The binder covers a surface of a DUF748 domain-containing protein from Campylobacter concisus made up of the last strand in the target sequence, the loop before it, and hydrophobic side chains from nearby strands. The 64-residue minibinder pairs its first strand with that last strand and lays a helix alongside.

Target sequence: LDVSAKIKLNDTNLPKYFAYAKPFLEASLASGQMSADAQLHYAKDIKADAKVSIKDIRLNGKKSEKLIAFKSLDLEKISFAKNDLAISGVGLNSPFIKAHLSKERKFNLSQIVKEDKNKAKTEAKPESKKAASKKDDELKFSVKNFSLKNGEVDFSDASLFMPFATTISKLNG

Starting binder: NRYFRFDAEVTFTYADPDDGRYKRPTFTYDVVIVVDDDDDDDVFKALSLFFRNIMRFYFYYYRQ

This is the structural model for those sequences.
């Protein structure tokens, strides 16, 4: 069995599709566009190659507060084969993140996910990839080139005796 | 080895416990981070090390 498919998106308006995520999030996507060009092959193994560009993202929290934004994110030459995900280039332009610890030591970004009514049962067991097992189906991940331009982070901590805040600006890497 | 260079402006805003006045110093960072290029997560490691470097003052203040 040998199946192949091609996917092409051109400046797809992401807020129109945010309705699918809204039941799970205490946030709103105010803007964003996605372009992608991908090829998928399925035979014995899944193989994929892709190029993705995401522009003008703005994710708001309550009261239209900007939480996460960026001018552009470009993922070039994404290749997946034999559980190996390789991205030859990642470019991130003008990213912004706002992070805040409340007096109750609650992190604003963790509150974006809507609470499950069975929240009590999730307190004791983190589901993480840190189970450093010897499984041979381990996913490999690599990024060859990374570029970050004009980034910004606003951080504040209201849980201390005296409030503390940090602004990181003009971040390049 | 892989080399990552980061530069940024960082402003800290805090109340000085000695005199109760708010202080707002600004610092410029230009740092080279070296990580082992055999690692799958070398970009994450470089970013983590950079952020730990520039946030050392917050960790000191947190202990107060």
């Amino acid at each position: 069995l040998d199946v192949s498919a091609k996917i092409k998106l051109n400046d797809t308006n992401l807020p129109k599709y945010f309705a699918y995520a809204k039941p799970f999030l205490e946030a709103s996507l105010a803007s964003g566009q996605m372009s992608a060009d991908a090829q998928l092959h399925y035979a014995k193994d899944i193989k994929a190659d892709a190029k993705v560009s995401i522009k003008d993202i703005r994710l708001n929290g309550k009261k239209s507060e900007k939480l996460i934004a960026f001018k552009s994110l470009d993922l070039e030459k994404i290749s997946f084969a034999k559980n190996d995900l390789a991205i030859s280039g990642v470019g991130l332009n003008s990213p912004f993140i706002k992070a805040h610890l409340s007096k109750e030591r609650k992190f604003n970004l963790s509150q974006i996910v809507k609470e499950d009514k069975n929240k009590a049962k999730t307190e004791a067991k983190p589901e993480s990839k840190k189970a450093a097992s010897k499984k041979d189906d381990e996913l490999k991940f690599s990024v060859k080139n990374f570029s970050l331009k004009n980034g910004e982070v606003d951080f504040s901590d209201a849980s201390l005796f005296m409030p503390f805040a940090t602004t990181i600006s003009k971040l390049n890497g | 080895n892989r080399y990552f260079r980061f530069d940024a402006e960082v402003t800290f805003t805090y109340a000085d416990p000695d005199d109760g006045r708010y202080k707002r110093p600004t610092f410029t960072y230009d740092v080279v981070i070296v990580v082992d290029d055999d690692d799958d997560d070398d970009v994450f490691k470089a970013l983590s090390l950079f952020f730990r470097n520039i946030m050392r003052f917050y960790f000191y203040y947190y202990r107060q």

All structures and binding effects here are inferred by computation, not observed in experiments. Each design modifies the baseline, the best binder so far. Residues numbered up to 64 are the binder's, and those above 100 are the target's.

## Design 1

Problem: How is binding affected by changing phenylalanine 12 to histidine and alanine 15 to threonine?

Solution: Very positively, by prediction, and this becomes the baseline. His12 keeps a ring against Phe164 and Thr166 while adding a hydrogen bond to Thr166. Thr15 touches Met162 as alanine does. The new bond plausibly helps, though the substitutions are not tested separately.

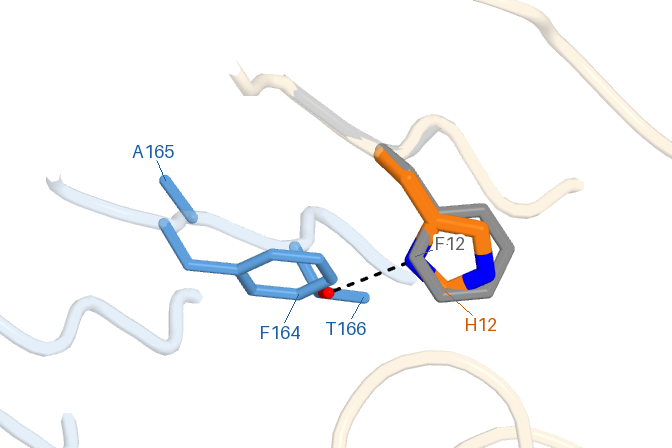
Phenylalanine 12 to histidine near Phe164 and Thr166, with the old side chain gray, the new one orange and target residues blue. Each close-up shows one of several predicted models, with close polar atoms joined by dashes; the text counts only contacts that most of the models share.

## Design 2

Problem: In which direction does binding move with arginine 5 to histidine, phenylalanine 51 to tryptophan, isoleucine 54 to valine and tyrosine 62 to lysine?

Solution: Upward: predicted binding improves, and all four carry forward. The larger Trp51 keeps Ile168 and trades Val153 and Leu171 for Phe155. Val54 still meets Ile168, and position 5 stays peripheral. Lys62 retains Leu160 but replaces a hydrogen bond to Arg105 with a nearby like charge. These mixed changes single out no cause.

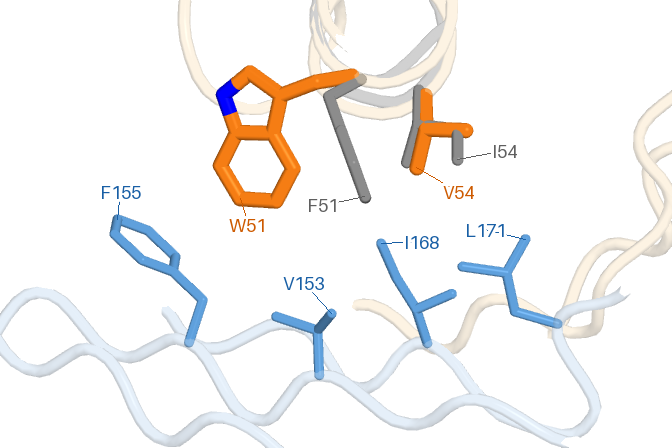
Phenylalanine 51 to tryptophan and isoleucine 54 to valine, near Val153, Phe155, Ile168 and Leu171.

## Design 3

Problem: Would phenylalanine 57 to proline make the binder better?

Solution: Probably not; it is predicted to be far worse, and the baseline stands. Phe57 rests against Phe164, which proline scarcely reaches. Proline also lacks a backbone amide hydrogen and may distort the helix.

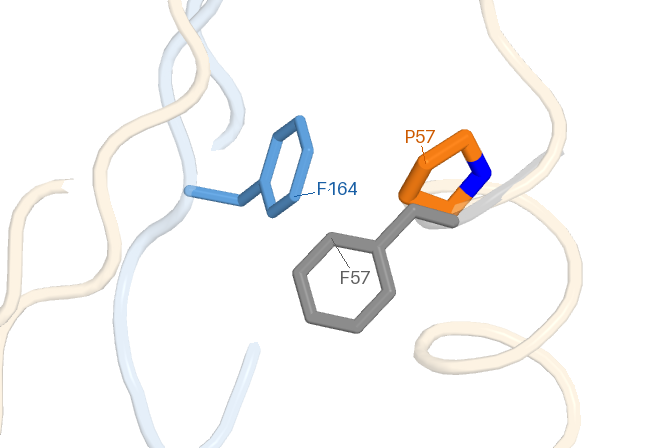
Phenylalanine 57 to proline, beside Phe164.

## Design 4

Problem: You need a binder at least as good as the baseline. Does lysine 45 to arginine clear that bar?

Solution: Yes, it roughly matches it in prediction, but is not adopted. Both side chains are positive, and neither makes lasting contact with the target from this helix position.

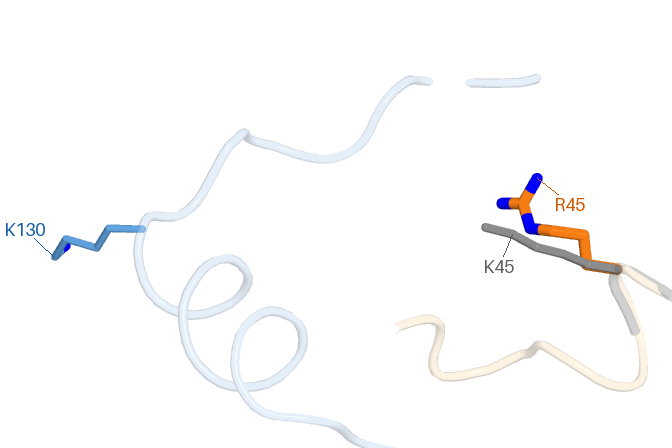
Lysine 45 to arginine, shown with Lys130.

## Design 5

Problem: Do arginine 2 to tyrosine and lysine 62 to tyrosine leave binding unchanged?

Solution: No, computed binding drops sharply, and both are discarded. Tyr2 loses arginine's hydrogen bonds to the backbone of Val143 and Lys144. Tyr62 touches Leu160 and Phe164, but neighboring Tyr61 loses those same contacts. Either loss could contribute.

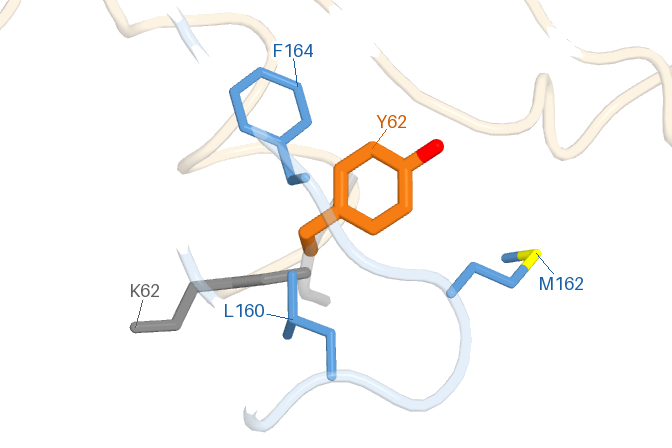
Lysine 62 to tyrosine, near Leu160, Met162 and Phe164.

## Design 6

Problem: How is binding affected by histidine 12 to glutamine?

Solution: Very negatively, by prediction, so His12 stays. Glutamine still lies against Phe164 and Thr166 but makes no hydrogen bond to Thr166. Since phenylalanine also lacks that bond, the site seems to suit a ring that can both pack and hydrogen-bond.

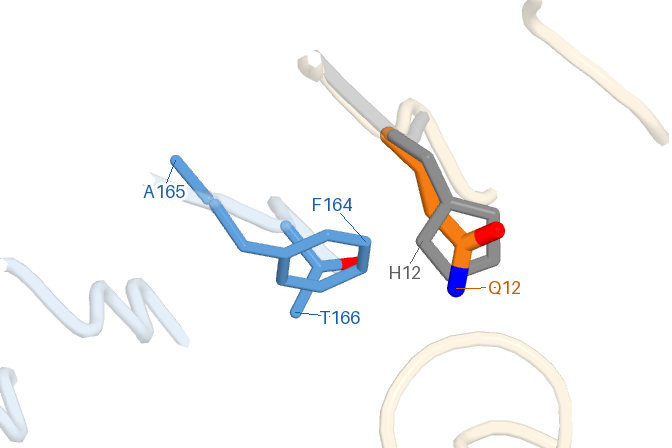
Histidine 12 to glutamine, near Phe164, Ala165 and Thr166.

## Design 7

Problem: In which direction does binding move with phenylalanine 6 to asparagine and phenylalanine 50 to isoleucine?

Solution: Steeply downward in prediction, and the baseline holds. Phe6 on the strand covers Gly173, and Phe50 on the helix covers Leu171. The variant cannot be placed reliably on the target, so lost aromatic packing is only a possible explanation.

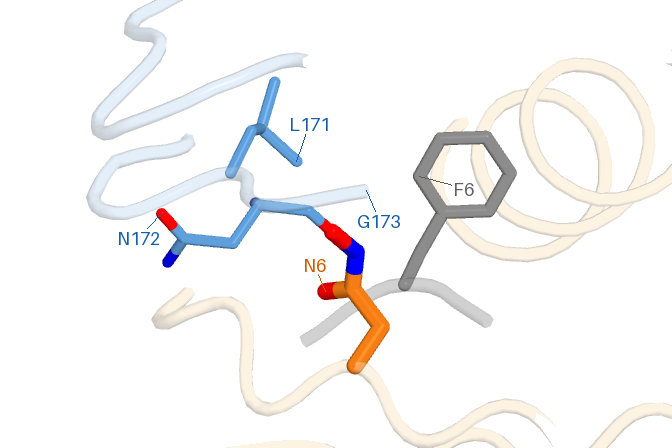
Phenylalanine 6 to asparagine, shown with Leu171, Asn172 and Gly173.

## Design 8

Problem: Would phenylalanine 6 to leucine, threonine 13 to valine, phenylalanine 50 to aspartate and methionine 55 to arginine improve the binder?

Solution: Probably not; the prediction is far worse, and none is kept. No dependable bound arrangement emerges. In the baseline, Phe6 meets Gly173, Thr13 pairs with Ala165, Phe50 meets Leu171, and Met55 meets Phe155 and Thr166. Putting charges at the last two, largely nonpolar sites may be costly.

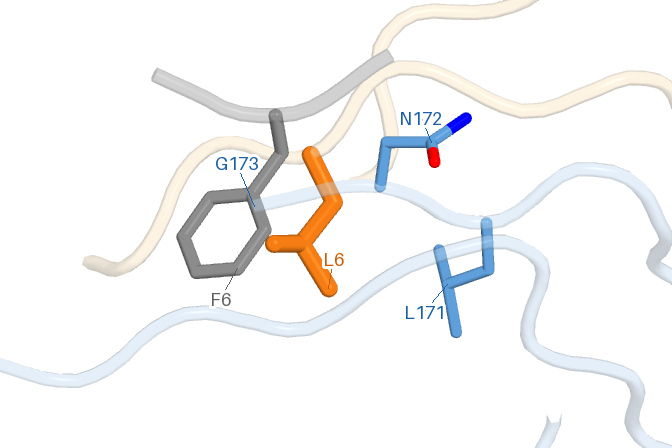
Phenylalanine 6 to leucine, shown with Leu171, Asn172 and Gly173.

## Design 9

Problem: Does a design with tyrosine 14 to phenylalanine, valine 43 to phenylalanine, valine 54 to alanine and tyrosine 58 to aspartate at least equal the baseline?

Solution: No, it is predicted to fall far short and is dropped. Its placement is uncertain. Aspartate removes the Tyr58 ring that contacts Phe155 and Phe164, and might repel that tyrosine's hydrogen-bond partner, Asp157. The other substitutions could disturb the packing of Tyr14 on Phe164, Val43 on Val143 and Phe146, and Val54 on Ile168.

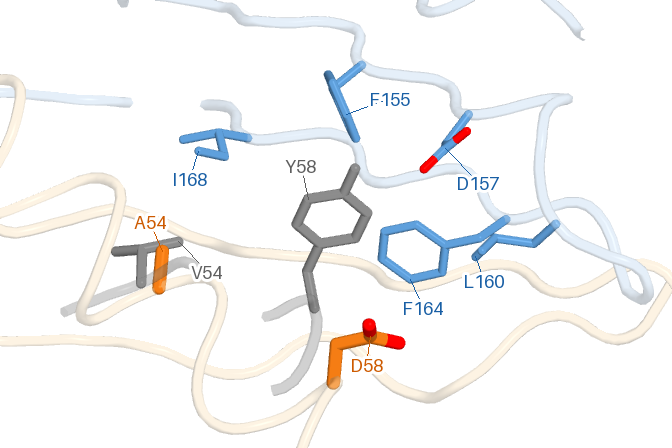
Tyrosine 58 to aspartate and valine 54 to alanine, shown with Phe155, Asp157, Phe164 and Ile168.

## Design 10

Problem: Does threonine 13 to arginine leave binding unchanged?

Solution: No, predicted binding goes up, giving a new baseline. Arg13 preserves the backbone pairing with Ala165, and now also packs against it and hydrogen-bonds to Thr167. Its longer reach probably helps. Elsewhere, Tyr58 gains contact with Leu160, and Tyr61 and Gln64 with Phe161.

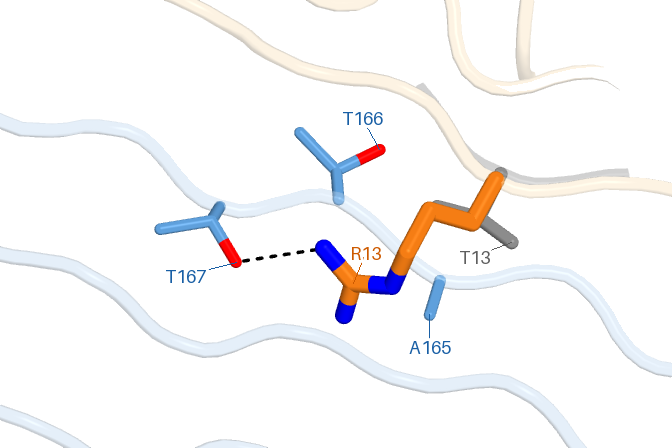
Threonine 13 to arginine, beside Ala165, Thr166 and Thr167.

## Design 11

Problem: How is binding affected by aspartate 7 to serine and threonine 11 to isoleucine?

Solution: Hardly at all, by prediction, so the baseline remains. Ser7 gives up a side-chain hydrogen bond to Asn172, but positions 7 and 11 keep their backbone bonds to Asn172 and Thr167, respectively. That pairing seems to be their main contribution.

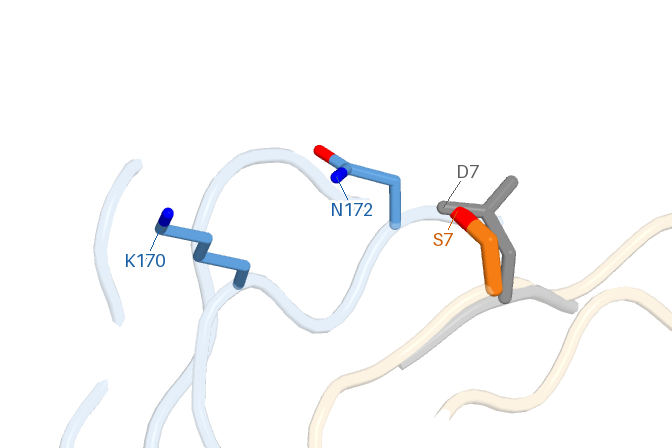
Aspartate 7 to serine, near Lys170 and Asn172.

## Design 12

Problem: In which direction does binding move with phenylalanine 6 to tyrosine, aspartate 7 to proline, aspartate 40 to asparagine and tyrosine 58 to histidine?

Solution: Downward: computed binding deteriorates greatly, and nothing carries forward. Without a trustworthy model of the complex, causes are tentative. Proline cannot donate a backbone hydrogen bond and may break the pairing with Asn172, next to the contact between Phe6 and Gly173. Histidine may fill the Tyr58 site poorly, while Asp40, in a loop, only grazes the target.

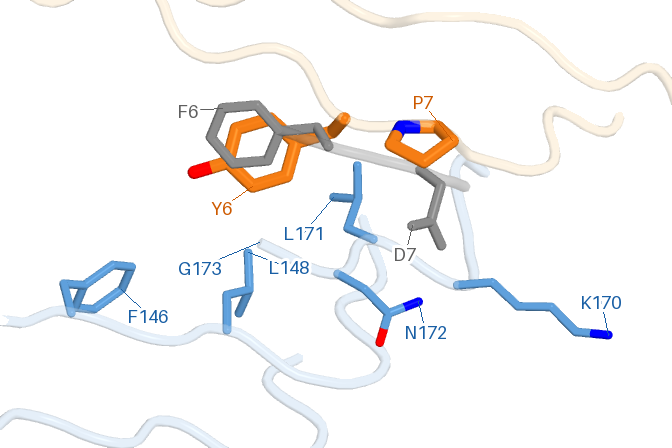
Phenylalanine 6 to tyrosine and aspartate 7 to proline, shown with Leu171, Asn172 and Gly173.

## Design 13

Problem: Would glutamate 9 to lysine and lysine 62 to histidine make the binder better?

Solution: Probably not; it is modelled as far worse and set aside. Lys9 keeps the backbone bond to Ser169 but loses the salt bridge to Lys170. His62 still touches Leu160 and removes the like charge near Arg105. The charge reversal at 9 is the likelier cause, though it is not isolated.

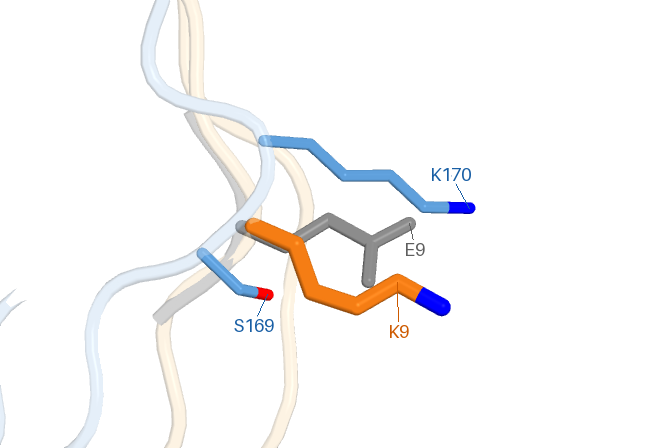
Glutamate 9 to lysine, near Ser169 and Lys170.

## Design 14

Problem: Does a design with alanine 8 to leucine, valine 54 to serine, phenylalanine 57 to valine and lysine 62 to arginine reach the baseline's level?

Solution: No, its predicted binding falls far short, so it is not kept. Leu8 adds contact with Ile168, and Arg62 forms a salt bridge with Asp157. However, Val57 only brushes Phe164, Ser54 loses a marginal touch on Ile168, Arg2 loses its bonds to the target backbone, and Phe6 leaves Gly173. The losses apparently outweigh the gains.

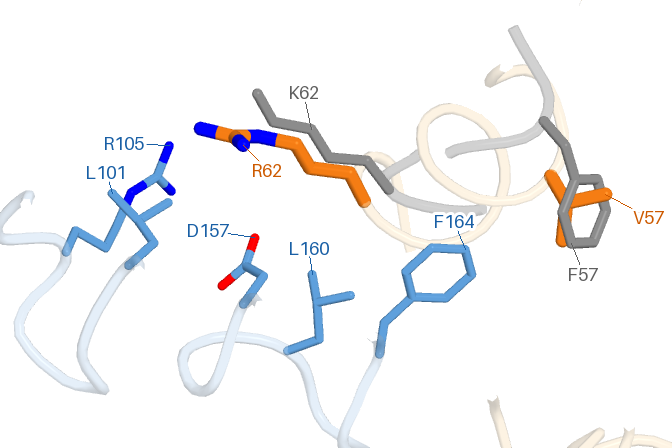
Lysine 62 to arginine and phenylalanine 57 to valine, near Arg105, Asp157, Leu160 and Phe164.

## Design 15

Problem: Do threonine 11 to lysine, aspartate 41 to arginine, leucine 47 to phenylalanine and phenylalanine 50 to leucine leave binding unchanged?

Solution: No, predicted binding falls a long way, and the baseline stands. Lys11 still pairs with Thr167, Leu50 still meets Leu171, and positions 41 and 47 have little contact before or after. Arg13, Tyr58 and Tyr61 lose some packing, but contacts at the substituted sites do not explain the drop.

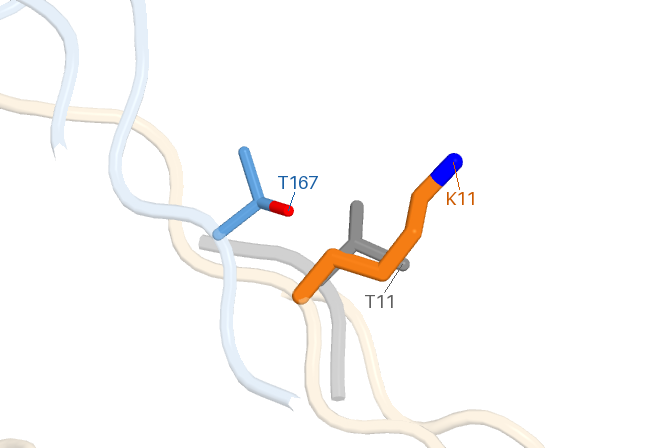
Threonine 11 to lysine, beside Thr167.

## Design 16

Problem: How is binding affected by glutamate 9 to aspartate?

Solution: It isn't, really, according to the prediction, and Glu9 stays. The shorter acid keeps both the backbone bond to Ser169 and the salt bridge to Lys170, suggesting that charge matters more here than length.

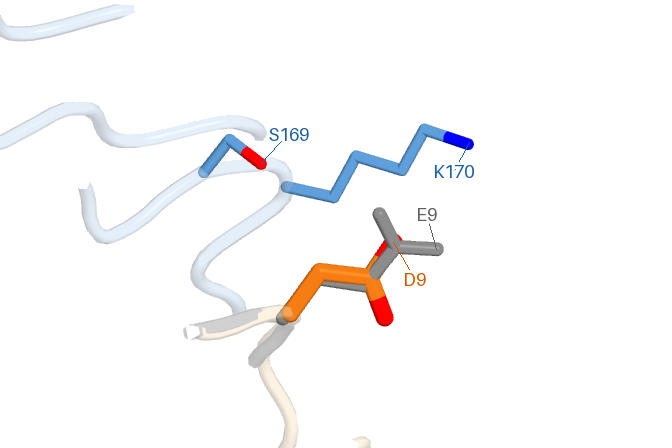
Glutamate 9 to aspartate, near Ser169 and Lys170.

## What the target favors

Design 10 is the best overall and is predicted to bind far better than the start. It carries His5, His12, Arg13, Thr15, Trp51, Val54 and Lys62.

Final binder: NRYFHFDAEVTHRYTDPDDGRYKRPTFTYDVVIVVDDDDDDDVFKALSLFWRNVMRFYFYYKRQ

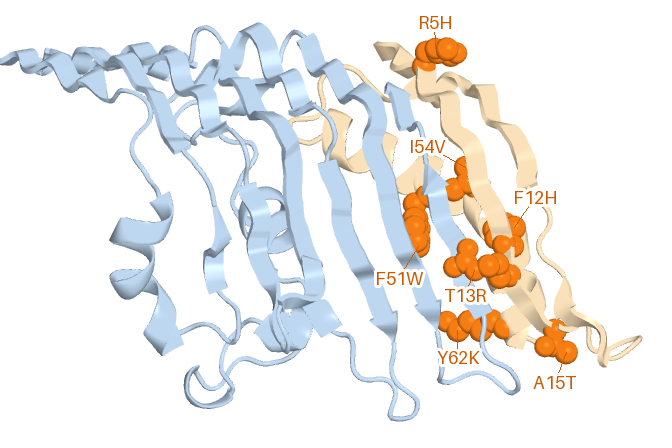
The final complex, with the target pale blue, the binder pale orange and side chains that differ from the start as orange spheres.

The predictions favor a binder strand whose positions 7, 9, 11 and 13 pair with the target backbone from Asn172 to Ala165. Along it, they prefer an acid at 9 facing Lys170, histidine at 12 against Phe164 and Thr166, and arginine at 13 reaching Thr167. Serine at 7 and isoleucine at 11 are tolerated together, and Arg2 appears useful for holding the backbone of Val143 and Lys144.

On the helix, they favor large hydrophobic side chains: Phe50, Trp51, Met55, Phe57 and Tyr58 together cover Leu171, Ile168, Phe155 and Phe164, with Tyr58 also bonding to Asp157. They disfavor proline at 57 and glutamine at 12. Less certainly, because the evidence comes from combined substitutions, they also argue against proline at 7, a positive charge at 9, replacing Phe6, and charged residues at 50, 55 or 58.